Designing a minibinder for a Tetrahymena stanniocalcin family protein

The target is a stanniocalcin family protein from Tetrahymena thermophila, or possibly one domain of it.

Target sequence: MRIQNTLLIIFALSGLALCFDSQYCLNEGLSNKDCGWYTNCLENAYSCGSDGYPVGYGFKYCSRFVEKYNNFSAPAKKWIDGTLSCLKTSLKDTLVNKSKYTCDNVKKIAFDSHPKCYVENGFCELFTKADIQEIYSTILSLTSVYQFMDFLSLQSIKQVTVVAYECLQSKL

Starting binder: MSKEELKELAEQLKEMIEAFDEAEENGDDDLKDAFRELMGGDSGNIEEAFMEFAMFFLEAIVVLAKDK

Here is the predicted structure of the unmutated complex.
């Protein structure tokens, strides 16, 4: 019995839907380290382009953290795991209600979620509960992920300032 | 740092966040002027917060490594 070309027509019709897997994108994809979520889920829904948040920031920095993952300490790896999931989860509503948001809204929501995701997943403790050599190693690993030029915007400076404030508050 | 000094630094960072929020609300053309006003005049506390923060991420490695 041959597998017939009529099944290829059915597969072609499925491709016309340009499916993103909503089960994956709204559930498993939020909680893992799959950076393809930013392209296959978020960019697929919004088409913000290579300079937009999903590709130009979300995918870019998720991929850099995953690429450098083994350079991080065990506490920093736990922070990465939680933060990457937290950042994707913060954007879940933009996939559920995608008709209510623009690419600019997605970018603002994503950036505004960074301080909370960082602090909730143990960012402050990477510095307050580590010896000097561990701090040095963590900073060196972080500088290998981030591109300095991306920190020259007011948005980035504000977010970094909020993280510092929240870390300081947690010590008081 | 003493607990009181940490509290003062936290208040300075909060004021900077509020200033950045206000500058963003007024438009991007005012961002550099708002930053200059925060850093200028009698704003040494704000400048110290900015320097301390910048050292935390970009230059803290050198200072922290020398302190061990």
């Amino acid at each position: 019995m041959r597998i017939q070309n009529t099944l290829l027509i059915i597969f072609a019709l499925s491709g016309l839907a340009l499916c993103f897997d909503s089960q994956y994108c709204l559930n498993e994809g939020l909680s893992n380290k799959d950076c393809g979520w930013y392209t296959n889920c978020l960019e697929n829904a919004y088409s913000c382009g290579s300079d937009g948040y999903p590709v130009g920031y979300g995918f870019k920095y998720c991929s850099r953290f995953v690429e450098k993952y083994n350079n991080f300490s065990a506490p920093a790896k736990k922070w990465i795991d939680g933060t990457l999931s937290c950042l994707k989860t913060s954007l879940k509503d933009t996939l559920v209600n995608k008709s209510k948001y623009t690419c600019d809204n997605v970018k603002k929501i994503a950036f505004d979620s960074h301080p909370k995701c960082y602090v909730e997943n143990g960012f402050c403790e990477l510095f307050t509960k580590a010896d000097i050599q561990e701090i040095y190693s963590t900073i060196l690993s972080l500088t290998s992920v981030y591109q300095f030029m991306d920190f020259l915007s007011l948005q980035s400076i504000k977010q970094v300032t909020v993280v510092a404030y929240e870390c300081l508050q947690s010590k008081l | 740092m003493s607990k009181e000094e940490l509290k003062e630094l936290a208040e300075q960072l909060k004021e900077m966040i509020e200033a950045f929020d206000e500058a963003e609300e007024n438009g991007d053309d005012d961002l550099k002027d708002a930053f200059r006003e925060l850093m200028g005049g009698d704003s040494g506390n704000i400048e110290e917060a900015f320097m301390e923060f910048a050292m935390f991420f970009l230059e803290a490695i050198v200072v922290l490594a020398k302190d061990k």

None of these binders has been made or tested, and every structure and effect on binding is a prediction.

1. Suppose F53→Y were introduced in the binder's third helix, where F53 has no reliable contacts because the starting design has no settled position on the target. What would happen to its predicted binding? Probably little change at all. The model still cannot place the binder with confidence, so an added hydroxyl on this ring seems insufficient to anchor it. The starting design remains the incumbent, the best design so far.

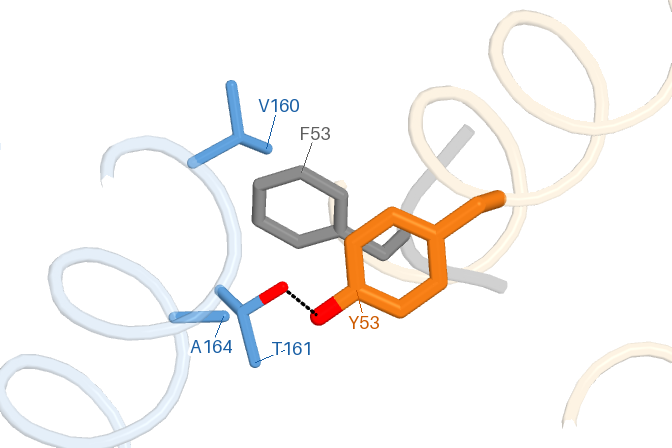
The binder's F53→Y near target V160, T161 and A164, with the old side chain in gray, the new one in orange and target residues in blue. In every panel, a dashed line is a polar contact in that particular model; only those that persist from model to model count as bonds in the text.

2. Would a variant carrying both L31→P in the second helix and A60→V in the third, where neither old residue has a dependable partner, be a stronger or a weaker candidate for binding? Stronger, the prediction suggests. The binder now takes a defined position, with its P31 against target I157 and its V60 grazing target A164. Proline may stiffen the start of the second helix, and valine adds a little nonpolar surface, but the two arrive together and neither can take the credit alone. Both swaps enter the incumbent.

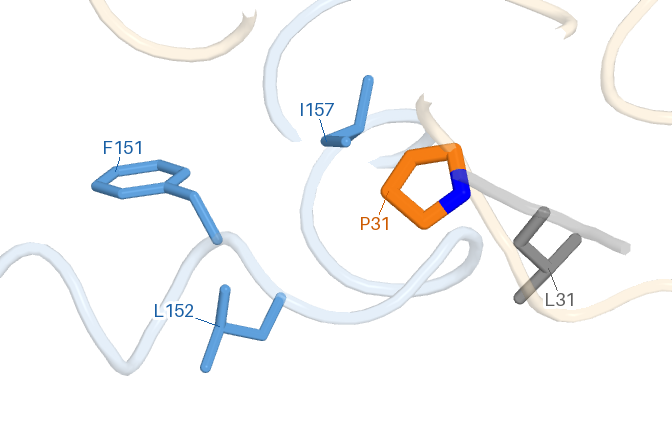
The binder's L31→P near target F151, L152 and I157, with the old binder laid onto the new pose.

3. A quick check on L6→F, where the binder's first-helix leucine rests against target L172: gain, loss or wash? A predicted loss. The binder no longer has a trustworthy placement. A rigid aromatic ring may be too bulky beside the end of the target chain, though no contacts remain to confirm that. L6 stays.

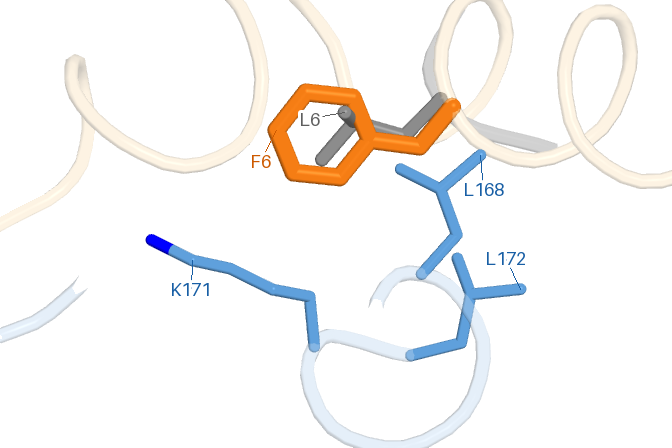
The binder's L6→F near target L168, K171 and L172.

4. In a binder loop, D29 hydrogen-bonds to the backbone of target L154. Which bin does D29→Q belong in: stronger binder, weaker binder or no change? No change, as modelled. Q29 finds no lasting partner, and binder L64 also leaves target F127. Since the design does about as well without it, the loop's hydrogen bond appears dispensable. The incumbent keeps D29.

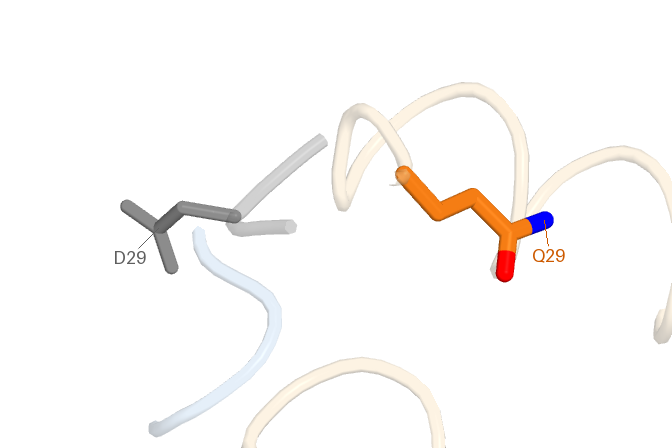
The binder's D29→Q, with the old binder laid onto the new pose and no target residue close enough to draw.

5. Does K7→M, replacing a first-helix lysine that lies against target L172, make this a weaker binder? Not weaker, just equivalent in the prediction. M7 touches the same leucine, while the salt bridge between binder D67 and target K171 disappears. The hydrocarbon stem of lysine probably already supplies what methionine offers here, and the swap is not kept.

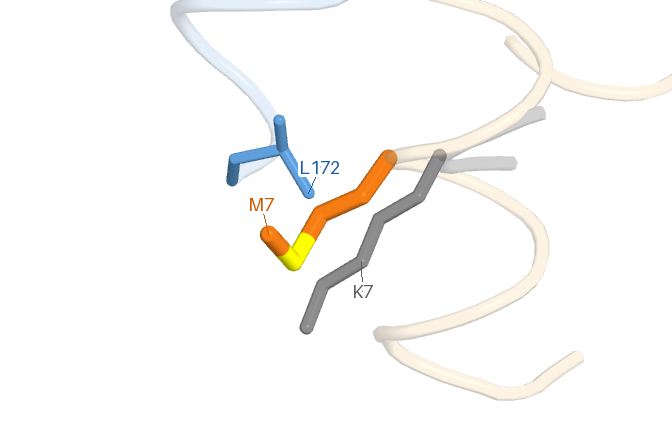
The binder's K7→M beside target L172.

6. Suppose V60→H were introduced where the binder's valine just brushes target A164. What would happen to its predicted binding? It would probably weaken. The model loses confidence in where the binder sits. Histidine is larger and more polar than valine, and may fit poorly against this nonpolar stretch of target helix. V60 stays.

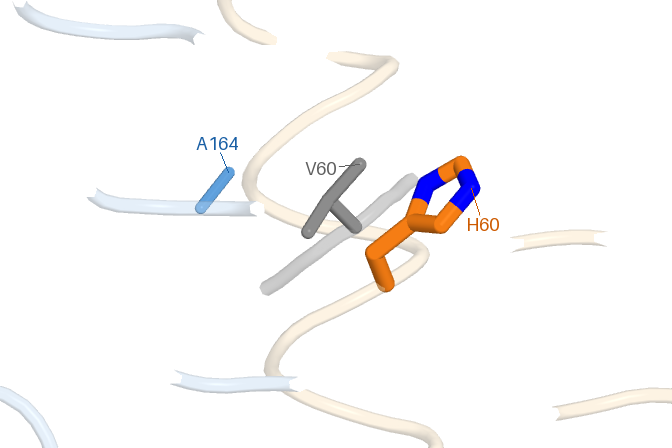
The binder's V60→H beside target A164.

7. L13, in the binder's first helix, meets target A164 and Y165. Would the L13→F variant be a stronger or a weaker candidate? Neither; it is predicted to be equivalent. The ring keeps those partners and reaches target T161 and L168, and binder V63 also meets L168. There appears to be room for an aromatic side chain, but the wider contact brings no clear benefit. The incumbent keeps L13.

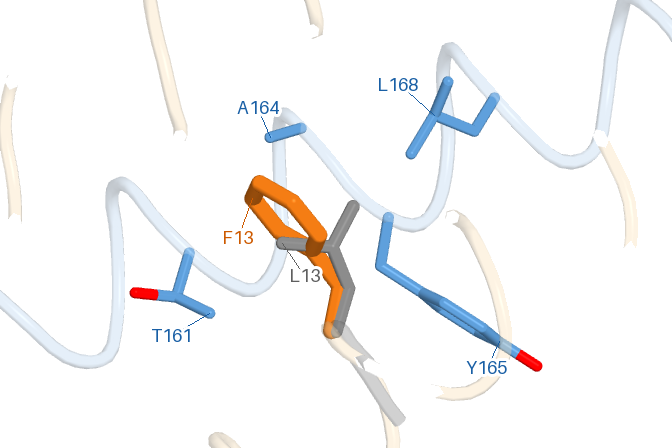
The binder's L13→F among target T161, A164, Y165 and L168.

8. What about F57→M, where the third-helix phenylalanine presses against target V160 and A164: gain, loss or wash? A predicted gain. M57 holds on to V160 but leaves A164, and binder K68 leaves target A130, so added contact is not the explanation. A slimmer, flexible side chain may stay hydrophobic while letting the helices settle together more comfortably. M57 joins the incumbent.

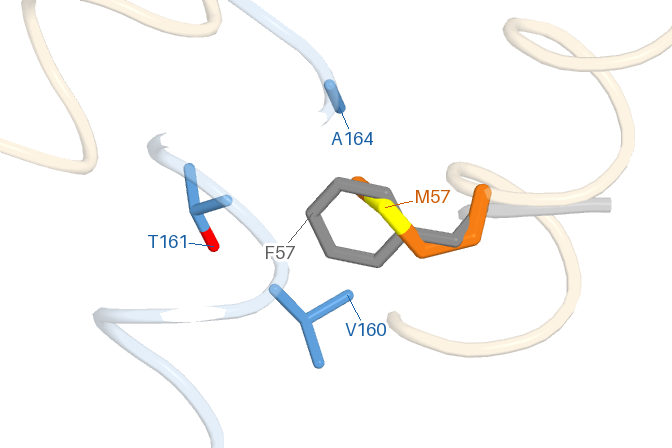
The binder's F57→M near target V160, T161 and A164.

9. One helical turn along, binder I61 nestles against target F127 and I139. Does I61→Y sort as a stronger binder, a weaker binder or no change? A weaker binder, by prediction. Y61 keeps F127 and reaches target F123 and A164, but gives up I139, while binder F50 parts from target L152. This hydrophobic pocket probably suits a compact branched side chain better than a long ring tipped with a polar hydroxyl. I61 stays.

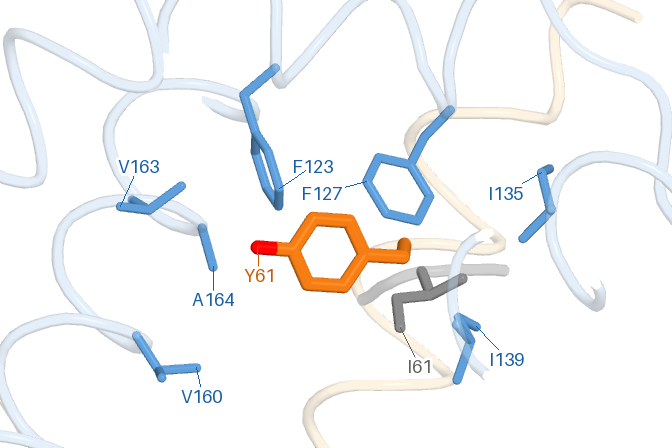
The binder's I61→Y among target residues including F123, F127, I139 and A164.

10. Would F20→L, at a first-helix position touching target L154, I157 and K158, weaken the binder? No; it is in fact predicted to bind more strongly. L20 keeps the same partners. Elsewhere, binder P31 and I46 meet target L152 as binder F50 leaves it, and binder A10 loses target Y165. The smaller leucine may cover the same patch while allowing neighboring parts of the binder to seat better. The swap is carried forward.

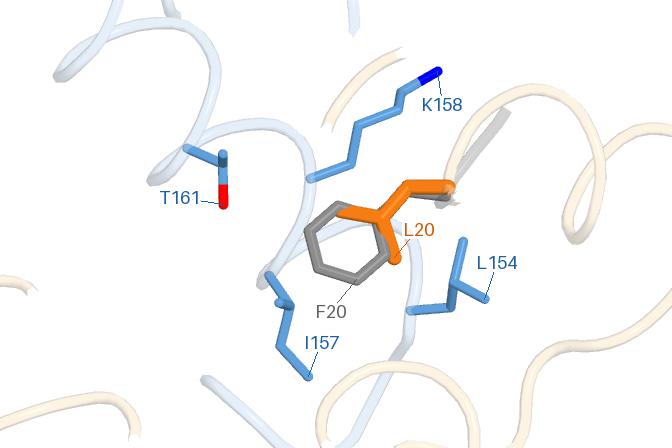
The binder's F20→L near target L154, I157, K158 and T161.

11. Suppose K14→E and E47→D were introduced together, where binder K14 in the first helix lies along target Y165 and binder E47 in the third lies against target F148. What would happen to predicted binding? It would probably weaken. E14 still meets Y165 and binder M57 picks up target A164, but D47 has no steady partner. Aspartate may be too short to reach F148, or the charge reversal at position 14 may be unfavorable; this trial cannot separate the two. Neither swap is kept.

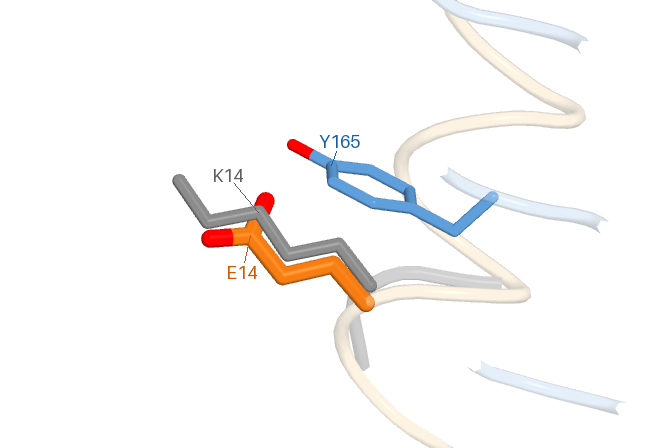
The binder's K14→E beside target Y165.

12. Would M57→G, at the binder methionine that rests on target V160, give a stronger or a weaker candidate? Far weaker, the model suggests. G57 makes no sustained contact, and binder E47 loses target F148. Glycine likely leaves a hollow in the interface and also destabilizes the helix. Taken with trial 8, this suggests that the position needs hydrophobic filling, with methionine fitting better than phenylalanine. M57 stays.

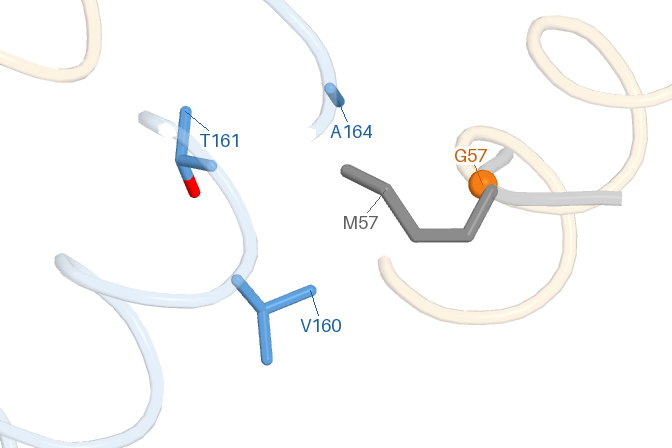
The binder's M57→G near target V160, T161 and A164.

13. In the binder's second helix, A34 touches target L154 and I157. Is A34→I a gain, a loss or a wash? A gain, as computed. I34 has the same partners, and its larger side chain probably fills the space beside them more fully. Binder L20 shifts from target L154 to T161, binder M57 also reaches T161, and binder L13 meets target L168, which suggests a broader reseating along the target helix. I34 enters the incumbent.

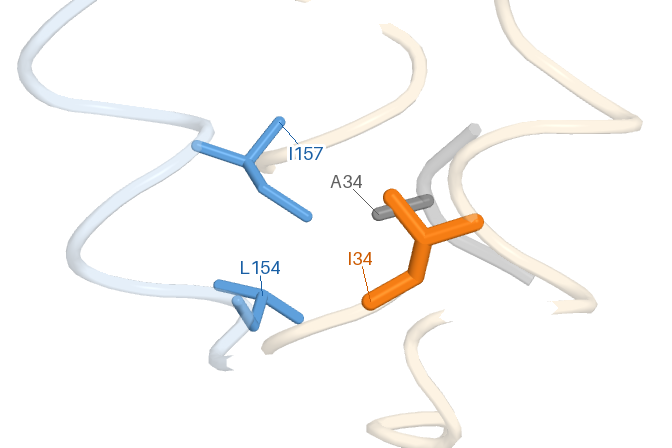
The binder's A34→I beside target L154 and I157.

14. The binder's loop residue D29 now leans against target L154. Where does D29→E fall: stronger binder, weaker binder or no change? No predicted change. E29 keeps the same charge and the same partner. As with glutamine in trial 4, a longer polar side chain seems to make little difference in this loop, and D29 is retained.

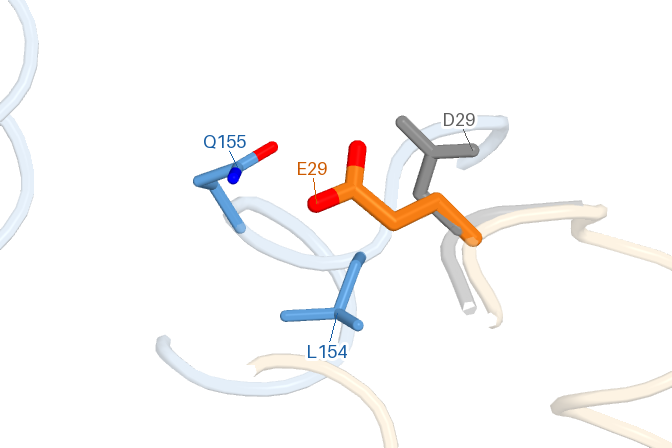
The binder's D29→E near target L154 and Q155.

15. Does L6→A, shortening the binder leucine that meets target L172, make for a weaker binder? Not weaker, just equivalent according to the model. A6 only skims target L168 and L172. Binder A10 moves from L168 to target Y165, and binder V60 meets L168 as binder L9 leaves it. With trial 3 in mind, this position seems to tolerate lost bulk better than added bulk, perhaps because nearby contacts can rearrange. The incumbent keeps L6.

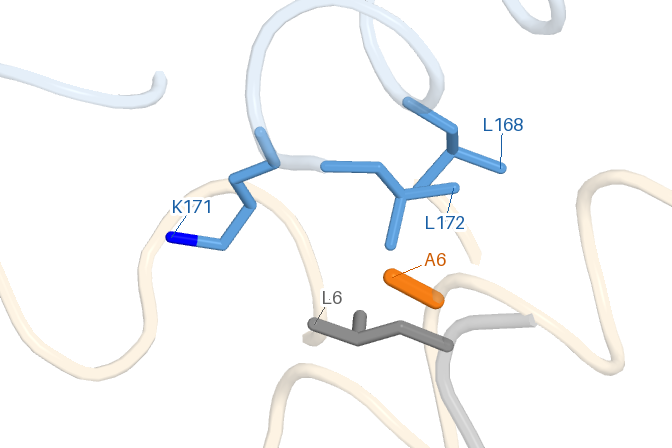
The binder's L6→A near target L168, K171 and L172.

16. Suppose E59→R were introduced in the binder's third helix, where the glutamate has no regular contact with the target. What would happen to its predicted binding? Probably little change at all. R59 finds no partner either, so the charge reversal likely happens too far from the target to matter. E59 stays.

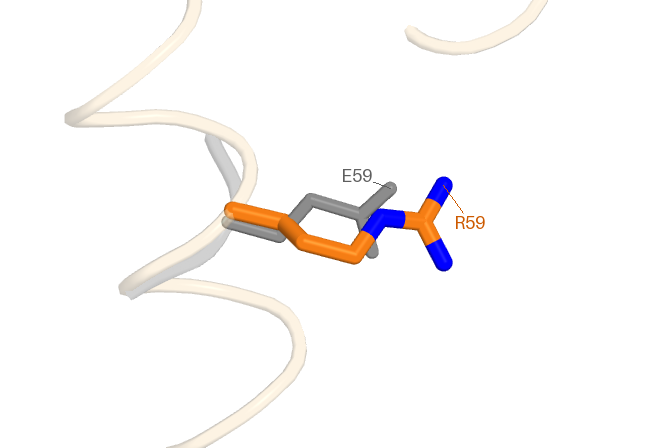
The binder's E59→R, with no target residue close enough to draw.

The best design overall is the incumbent from trial 13, which carries F20→L, L31→P, A34→I, F57→M and A60→V. It is predicted to bind far better than the starting design, and its interface is modelled with confidence.

Final binder: MSKEELKELAEQLKEMIEALDEAEENGDDDPKDIFRELMGGDSGNIEEAFMEFAMFMLEVIVVLAKDK

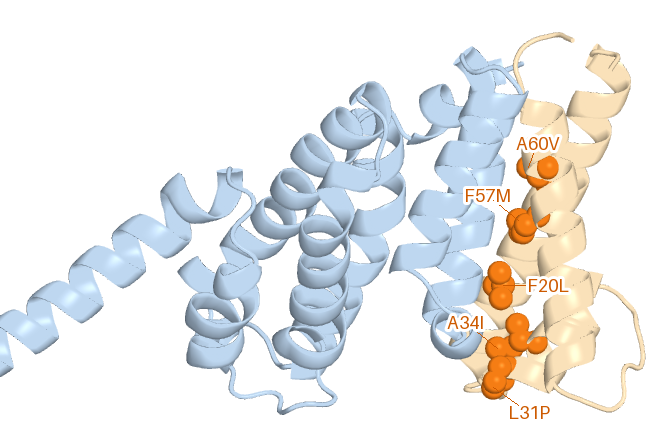
The whole final complex, with the target in pale blue, the binder in pale orange and the side chains that differ from the start as orange spheres.

What, then, does this target want from a binder? The predictions favor well-fitted hydrophobic side chains along the target helix running from L154 to L168. Binder positions 20 and 34 do best, among the residues tried, with leucine and isoleucine around target I157. Position 57 favors methionine against target V160, T161 and A164, and position 61 favors isoleucine over tyrosine against target F127 and I139. Binder P31 and V60 are supported only as a pair.

Binder L13, I17, F50, F53 and L64 extend this nonpolar surface in the model. At its margins, binder D21 and E24 form salt bridges with target K158, E24 also pairs with target K108, and the backbone of binder residues 63 to 65 hydrogen-bonds to target K171. No trial tests these polar links directly.

The predictions argue most strongly against glycine at binder position 57, and also against phenylalanine at 6, histidine at 60 and the combination of K14→E with E47→D. Binder positions 7, 13, 29 and 59 tolerate the swaps tried. Across these trials, a side chain's fit appears to matter more to predicted binding than how many target residues it reaches.